# Substitutions in an antibody Fv designed against a HicA family toxin

The target was a bacterial addiction module toxin of the HicA family.

Target sequence: MPSLPVISASDAVRALQRLGFIVVRQRGSHIILRKGSQGCVVPNHREIKTGTLAGLLKQGGVSISDFINALSS

Starting Fv, numbered sequentially along each chain: VH: QVQLVQSGAEVKKPGSSVKVSCKASGGTSTYYTDSWVRQAPGQGLEYLGEVDNEFGIENYNKKFKGRVTITADKSTSTAYMELSSLRSEDTAVYYCARTNGPNYEDLGPFQYWGQGTMVTVSS VL: DVVMTQSPLSLPVTLGQPASISCRSSQSLVNFQGGNNLNWFQQRPGQSPRRLIYKVSTRSSGVPDRFSGSGSGTDFTLKISRVEAEDVGVYYCMQDLMDPYTFGQGTKLEIK

Predicted starting complex, target first:
């Protein structure tokens, strides 16, 4: 299984946008994204802990492999 | 059109708690955030905190740490704000405000406001 | 906390004349997409606040086009091109980029 990297909120959001998510709001320390009925919340940190990243991907219905591919595009 | 109707004015003693309700009607948004803002007599606006209806994101102004709890009851379309350990300086009008999304026509905060609830804290 | 500083705090204006309100933030309000999280609210005497403008310059539905907003970064302005009697009230800027959201002190607009 590919392991998740430690990345910034900007990198995470960019990858999610490539996967079809739209930023619907940024409110202070959280960035809220949606794709149809799916949604997730990205903490606005310079470094997102890998456990937090795994959790938000599960929330959004995004596989780790699809996300890693979107990061390297 | 969302309408927000708040519970009536309250007079409370120091050290007690108050719970203000905010009932929403008329909206079709599947995602929204309910926020609370207060205004002491003759003063400006002060943000207390908020909670969204889908992700469970809670944001509380740390000035009120531990004293403010914001909840919602989906079955009645009603949000609540509870302020505990009341002091005389908590005397204010308390407003609820709603941020609807995502309909992509209006992505700004605090689109709708309740009428306000006066809470008076006195001995 | 981000400090929002408005000027002037009191703004007497002759009916039909323009009005301008400044709002300055202690930190940049530029979000990760390049927009700015700056909003304007109006509170008429005895009423709840009402949003006028969000995202610096976007008017809320039902807000007359005599209201306009501009600025970026830390410096923002609300303008009323021709003040009407119904514009009497207190105007607040607010940032919603950083927790907690913070308001300016308010600018009280009065006729005459």
């Amino acid at each position: 299984m590919p392991s998740l990297p430690v990345i910034s909120a900007s990198d995470a959001v960019r990858a999610l946008q490539r996967l079809g998510f739209i930023v619907v709001r940024q409110r202070g320390s959280h960035i809220i994204l949606r794709k149809g009925s799916q949604g997730c919340v990205v903490p606005n940190h310079r470094e997102i802990k890998t456990g937090t990243l795994a959790g938000l991907l599960k929330q959004g219905g995004v596989s780790i492999s699809d996300f890693i591919n979107a990061l390297s595009s | 059109q969302v309408q927000l109707v708040q519970s009536g004015a309250e007079v409370k003693k120091p050290g007690s708690s108050v719970k203000v309700s905010c009932k929403a009607s008329g909206g079709t948004s599947t995602y929204y955030t309910d926020s609370w803002v207060r205004q002491a007599p003759g003063q400006g606006l002060e943000y207390l905190g908020e909670v969204d209806n889908e992700f469970g994101i809670e944001n509380y102004n740390k000035k009120f740490k531990g004293r403010v709890t914001i909840t919602a009851d989906k079955s009645t379309s009603t949000a609540y704000m509870e302020l505990s350990s009341l002091r005389s300086e908590d005397t204010a009008v308390y407003y609820c405000a709603r941020t609807n999304g995502p309909n992509y026509e209006d992505l700004g905060p605090f689109q709708y406001w309740g009428q306000g609830t006066m809470v008076t804290v006195s001995s | 906390d981000v400090v929002m500083t408005q000027s002037p705090l009191s703004l007497p204006v002759t009916l039909g004349q323009p009005a301008s309100i400044s709002c300055r933030s202690s930190q940049s309000l530029v979000n990760f997409q390049g927009g700015n999280n700056l909003n304007w609210f109006q509170q008429r005497p005895g009423q709840s606040p009402r949003r006028l403008i969000y995202k610096v310059s976007t008017r809320s539905s039902g807000v007359p086009d005599r209201f306009s907003g501009s600025g970026s970064g830390t410096d923002f302005t609300l303008k009323i091109s021709r003040v009407e009697a119904e514009d009497v009230g207190v105007y607040y800027c607010m940032q919603d980029l950083m927790d907690p959201y913070t308001f300016g002190q308010g600018t009280k607009l009065e006729i005459k």

Every structure and binding effect described here was predicted by computation, not measured.

## Round 1

Heavy Glu50→Asp was paired with light Asp99→Tyr. The original glutamate formed a salt bridge with target Arg27, and light Asp99 hydrogen-bonded to target Ser29, including its backbone. The pair was predicted to be deleterious and was dropped. No reliable pose emerged, so the structure could not explain the loss.

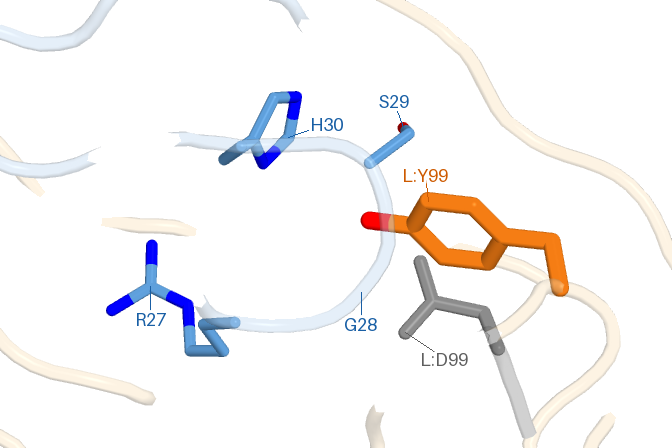
Light Asp99→Tyr near target Arg27 to His30, with the old side chain gray, the new one orange and target residues blue. Only one of the repeated predictions is pictured each time, with dashes for its possible hydrogen bonds; a bond that most other predictions lack is treated as absent in the text.

## Round 2

Heavy Tyr31→Gly removed a ring resting on target Ile32, while light Leu97→Gln changed a residue bonded backbone to backbone with target Gly28. The predicted effect was neutral, and the parent sequence stayed. The glycine made no lasting contact and the glutamine only grazed target Gln26 and Gly28, but new packing of heavy Tyr104 against target Val24 and Arg34 may have compensated.

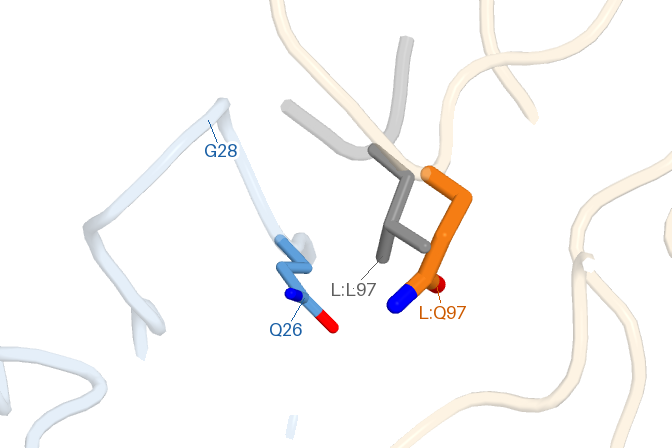
Light Leu97→Gln beside target Gln26 and Gly28.

## Round 3

Light Tyr101→Lys replaced a tyrosine that hydrogen-bonded to target Arg27 and lay against it and Gly28. The variant ranked worse and was discarded. Its pose was uncertain, but a flexible, positively charged side chain is plausibly a poor replacement for a ring beside an arginine.

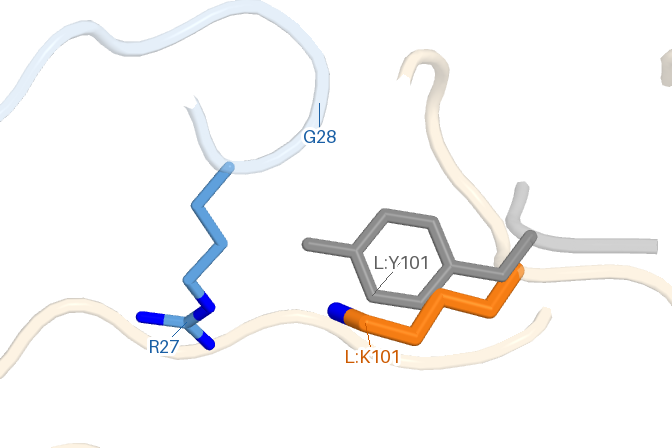
Light Tyr101→Lys with target Arg27 and Gly28.

## Round 4

Light Asp99→Ser shortened the hydrogen-bonding partner of target Ser29. This was predicted to be tolerated, though without a gain it was not kept. The serine merely brushed target Gly28, while the backbone of heavy Leu107 gained a hydrogen bond to target Arg25. The aspartate's bonds therefore seemed dispensable.

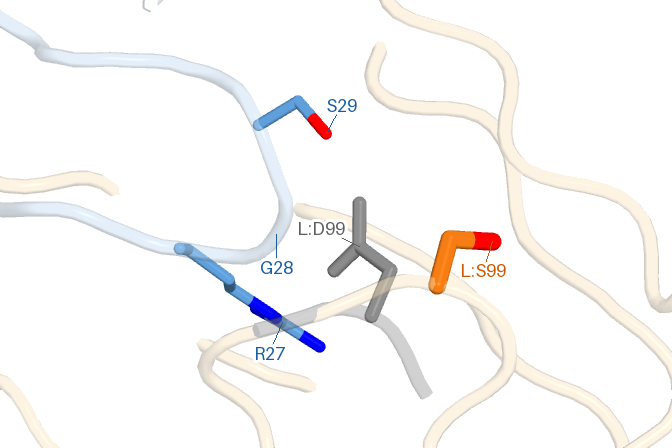
Light Asp99→Ser near target Arg27, Gly28 and Ser29.

## Round 5

Heavy Asn100→Gln, at a position without stable target contact, accompanied light Leu97→Ile, at the backbone link to target Gly28. The variant ranked level with the parent sequence, which was retained. The glutamine stayed unengaged and the isoleucine lost the backbone bond, perhaps offset by heavy Pro109 settling against target Arg27.

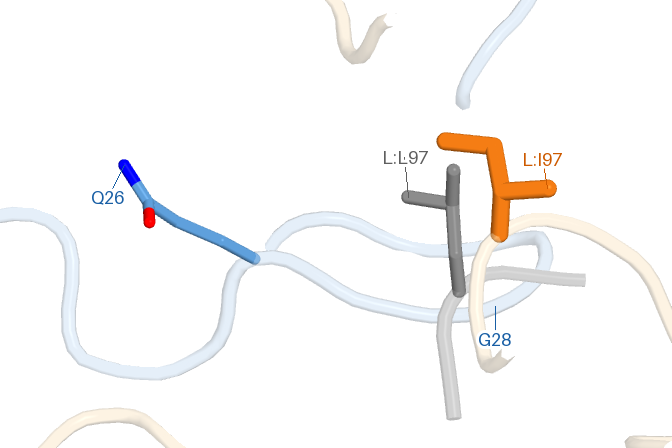
Light Leu97→Ile beside target Gln26 and Gly28.

## Round 6

Light Gln33→Leu and light Leu97→Tyr came together. The glutamine had skimmed target Gln17 and Val23, and the old leucine had its backbone bond to target Gly28. Predicted binding was essentially unchanged, so neither was adopted. In a shifted pose, light Leu33 packed against target Val23 and Val24, but the tyrosine scarcely reached the target and light Phe32 left target Val13. Gains and losses may have cancelled.

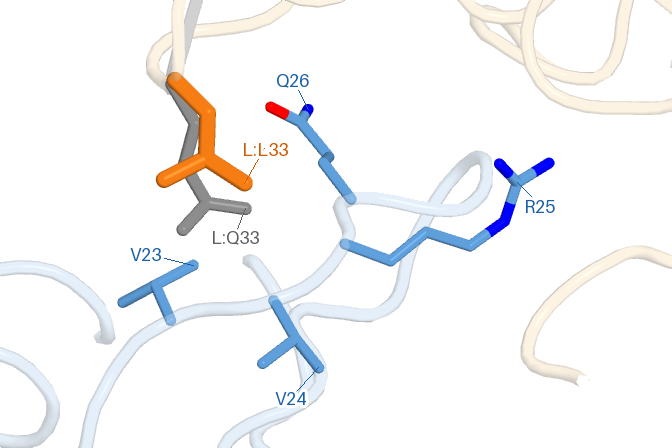
Light Gln33→Leu near target Val23 to Gln26, with the old binder overlaid on the new pose.

## Round 7

Heavy Asn100→Tyr put a large ring where the asparagine had no persistent contact. It was predicted to be neutral, and the parent sequence stood. Although the pose moved, the tyrosine found no partner either, suggesting that this side chain contributed little directly.

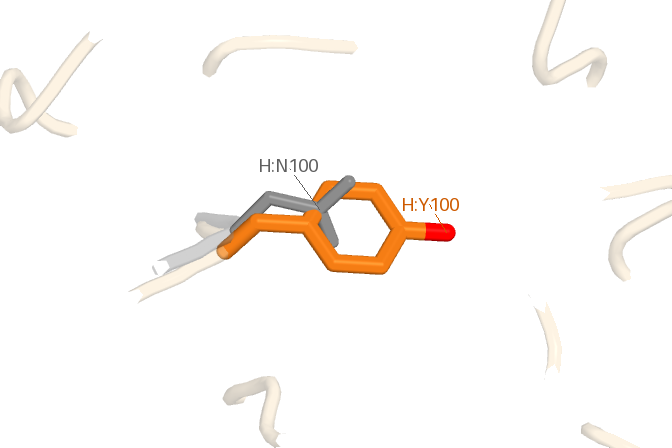
Heavy Asn100→Tyr, with the old binder overlaid on the new pose and no target residue near enough to draw.

## Round 8

Heavy Gly101→Tyr added a side chain in CDR-H3 where glycine had no regular target contact. The variant was predicted to bind better and became the parent sequence. The tyrosine lay against target Arg25 and hydrogen-bonded to target Arg27, which gave up its salt bridge to heavy Glu50 and its hydrogen bond to light Tyr101. Heavy Tyr31 also gained a hydrogen bond to target Arg25. A polar ring probably suited these arginines by offering both a flat surface and a bonding group.

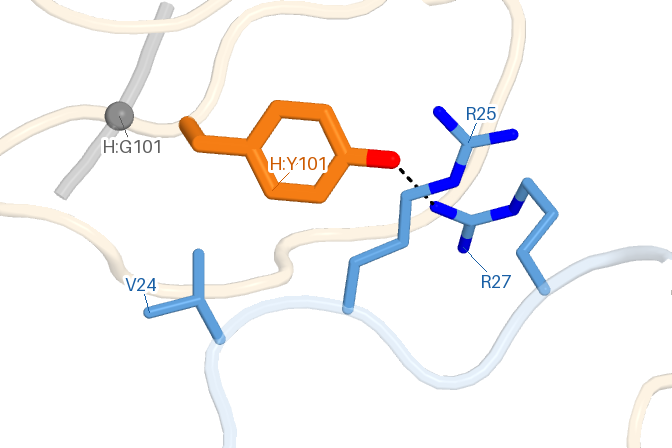
Heavy Gly101→Tyr among target Val24, Arg25 and Arg27.

## Round 9

Heavy Glu54→Gln neutralized the salt-bridge partner of target Arg34, and heavy Tyr101→Phe took the hydroxyl from the ring engaging target Arg25 and Arg27. Together they were predicted to be damaging and were set aside. The binder shifted, leaving the glutamine in marginal contact with target Ser37 and the phenylalanine on target Val24. Either residue's departure from the arginines could have been responsible.

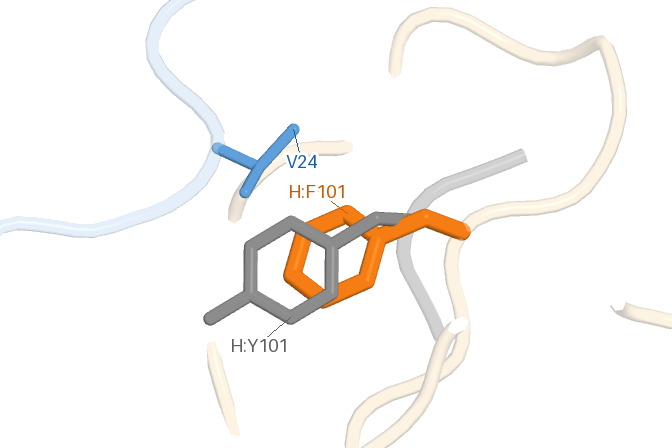
Heavy Tyr101→Phe beside target Val24, with the old binder overlaid on the new pose.

## Round 10

Light Phe32→Tyr altered a ring nestled among target Val13, Val23, Gln26 and Ile31, and light Tyr101→Met replaced one covering target Arg27 and Gly28. The combination ranked worse and was not kept. In an altered pose, the new tyrosine lost target Val13 and Ile31, and the methionine held only target Arg27. Poorer packing at either site was a plausible cause.

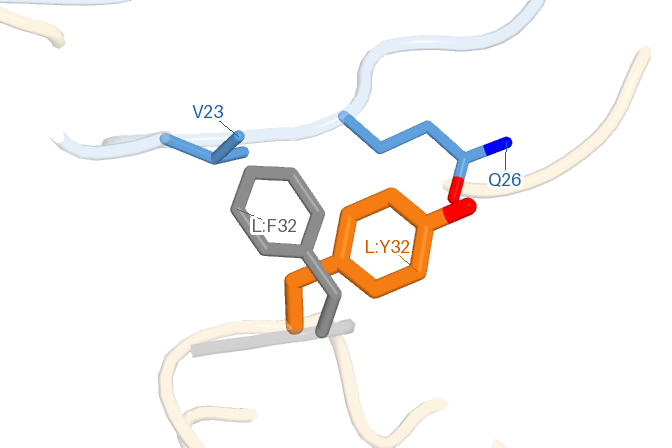
Light Phe32→Tyr near target Val23 and Gln26, with the old binder overlaid on the new pose.

## Round 11

The substitutions were heavy Ile57→Arg and light Phe32→Arg. The isoleucine had rested on target His30, Ile32 and Val41, and the phenylalanine on the patch around target Val13 and Ile31. This variant was predicted to bind far worse and was rejected. No dependable pose was obtained, but burying charges against largely nonpolar surfaces would probably be costly.

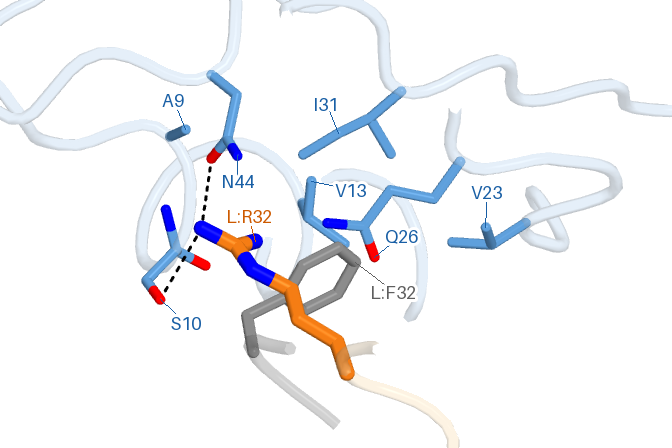
Light Phe32→Arg amid target residues including Val13, Val23, Gln26 and Ile31.

## Round 12

Heavy Glu50→Asp returned, now with light Asn37→Pro. In this parent sequence the glutamate paired with target Arg25, and the asparagine hydrogen-bonded to the backbone of target Gln26. The predicted effect was deleterious, so neither was retained. The aspartate bridged to target Arg27 instead, and heavy Asp106 lost its own bridge there. Proline, which cannot donate a hydrogen bond, lost touch with the target. Either disruption might have mattered.

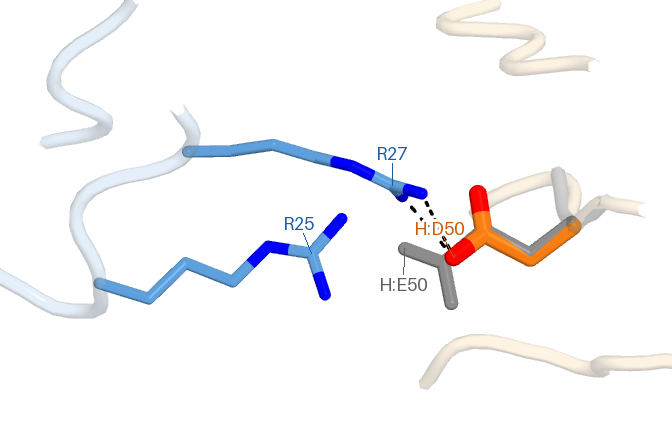
Heavy Glu50→Asp with target Arg25 and Arg27, the old binder overlaid on the new pose.

## Round 13

Light Phe32→Ile alone exchanged the ring against target Val13, Val23, Gln26 and Ile31 for a smaller, branched side chain. It ranked worse, leaving the parent sequence in place. The isoleucine kept target Val13 and Gln26, and its backbone hydrogen-bonded to the latter, but it lost target Val23 and Ile31. In this setting it seemingly covered the patch less well.

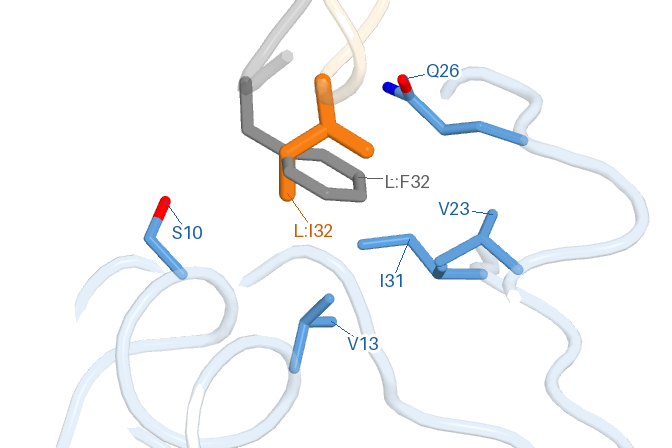
Light Phe32→Ile among target Ser10, Val13, Val23, Gln26 and Ile31.

## Round 14

Heavy Phe55→Ile replaced a ring lying on target Ile32, Gly39 and Val41, while heavy Pro109→Asp changed a residue touching target Arg27. The pair was predicted to be damaging and went no further. As the binder moved, the isoleucine met target Gly39 and Gln59, and the aspartate paired with target Arg25. That bridge may not have repaid the lost hydrophobic packing and the broken bridge from heavy Asp106 to target Arg27.

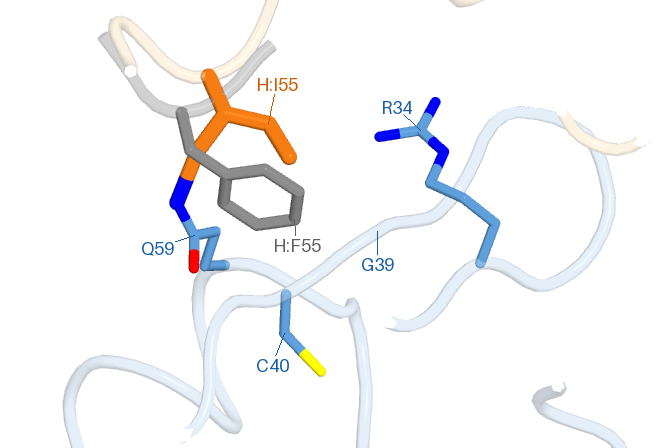
Heavy Phe55→Ile near target Arg34, Gly39, Cys40 and Gln59, with the old binder overlaid on the new pose.

## Round 15

Heavy Ile57→Phe enlarged the residue on target His30, Ile32 and Val41, and light Phe32→Glu put an acid in place of the ring on target Val13, Val23, Gln26 and Ile31. The variant ranked far worse and was dropped. It could not be placed with confidence, so crowding at the first site and buried charge at the second remained conjectures.

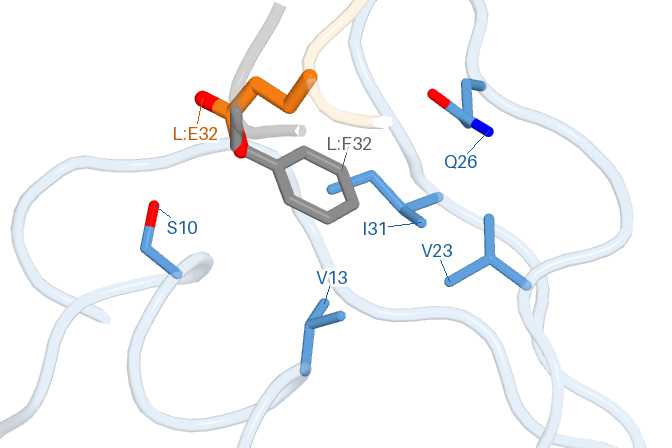
Light Phe32→Glu with target Ser10, Val13, Val23, Gln26 and Ile31.

## Round 16

Heavy Tyr101→His changed the ring engaging target Arg25 and Arg27, and heavy Asn103→Leu changed a residue with no consistent contact. The pair was predicted to be advantageous, and both entered the parent sequence. The histidine stayed against target Arg25, while the leucine reached target Arg34. Heavy Glu50 switched back to target Arg27, and heavy Glu54 gained a bridge to target Arg25. Added packing and rearranged charge pairs may both have helped, but neither substitution was tested alone.

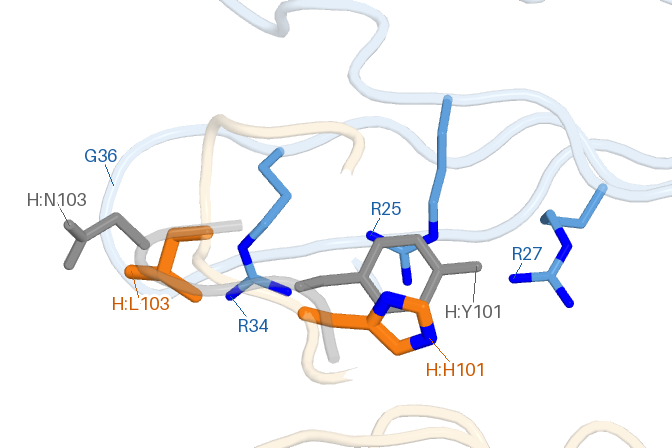
Heavy Tyr101→His and heavy Asn103→Leu near target Arg25, Arg27, Arg34 and Gly36, with the old binder overlaid on the new pose.

## Round 17

Heavy Tyr104→Trp was combined with light Phe32→Ile. The tyrosine had contacted target Ile22 and Arg34 and hydrogen-bonded to the backbone of target Gly36. The phenylalanine now lay on target Ser10, Val13 and Ile31, its backbone bonded to target Gln26. The variant ranked better, and both were kept. The tryptophan spread across target Ile22, Val24, Arg34 and Gly36, while the isoleucine preserved its predecessor's contacts except target Val13. Since light Phe32→Ile had ranked worse alone, the broader tryptophan ring was the likelier source of the gain, although the parent sequence had changed in between.

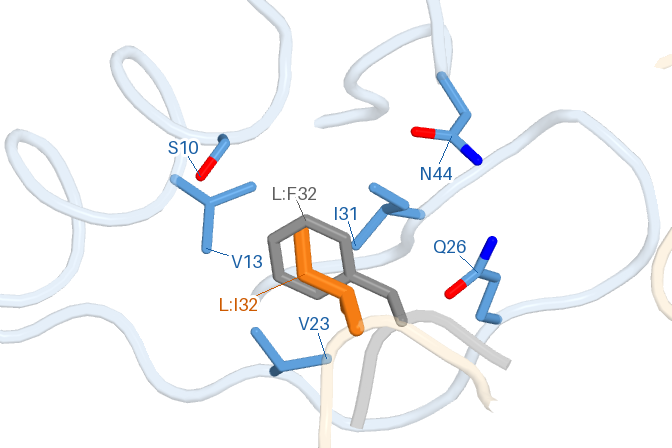
Light Phe32→Ile amid target residues including Ser10, Val13, Gln26 and Ile31.

## What the predictions favor

The best design came from round 17 and ranked far better than the start. It carried heavy Gly101→His, Asn103→Leu and Tyr104→Trp, plus light Phe32→Ile, and its interface was predicted with confidence.

Final Fv: VH: QVQLVQSGAEVKKPGSSVKVSCKASGGTSTYYTDSWVRQAPGQGLEYLGEVDNEFGIENYNKKFKGRVTITADKSTSTAYMELSSLRSEDTAVYYCARTNHPLWEDLGPFQYWGQGTMVTVSS VL: DVVMTQSPLSLPVTLGQPASISCRSSQSLVNIQGGNNLNWFQQRPGQSPRRLIYKVSTRSSGVPDRFSGSGSGTDFTLKISRVEAEDVGVYYCMQDLMDPYTFGQGTKLEIK

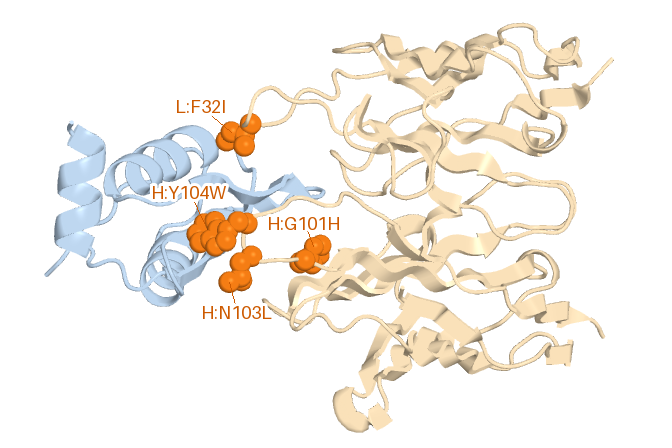
The final complex, with the target pale blue, the binder pale orange and side chains differing from the start as orange spheres.

The predictions favored surrounding target Arg25, Arg27 and Arg34 with acids and packing surfaces. Heavy Glu50 and Glu54 supplied the charge, while a polar ring at heavy 101, heavy Leu103 and light Tyr101 lay against the arginines. They also favored hydrophobic cover for the target's strands: heavy Trp104 over target Ile22 and Val24, heavy Phe55 and Ile57 around target Val41, and phenylalanine or, depending on context, isoleucine at light 32 against target Ile31. Light Asn37 provided a hydrogen bond to the target backbone.

Heavy 100 and light 97 tolerated several side chains without predicted gain. Lysine at light 101 was disfavored on its own. Variants that shortened heavy Glu50, neutralized heavy Glu54 or removed the heavy Phe55 ring also ranked worse, though each carried another substitution. Above all, the predictions argued against combining a charge at light 32 with a bulkier residue at heavy 57.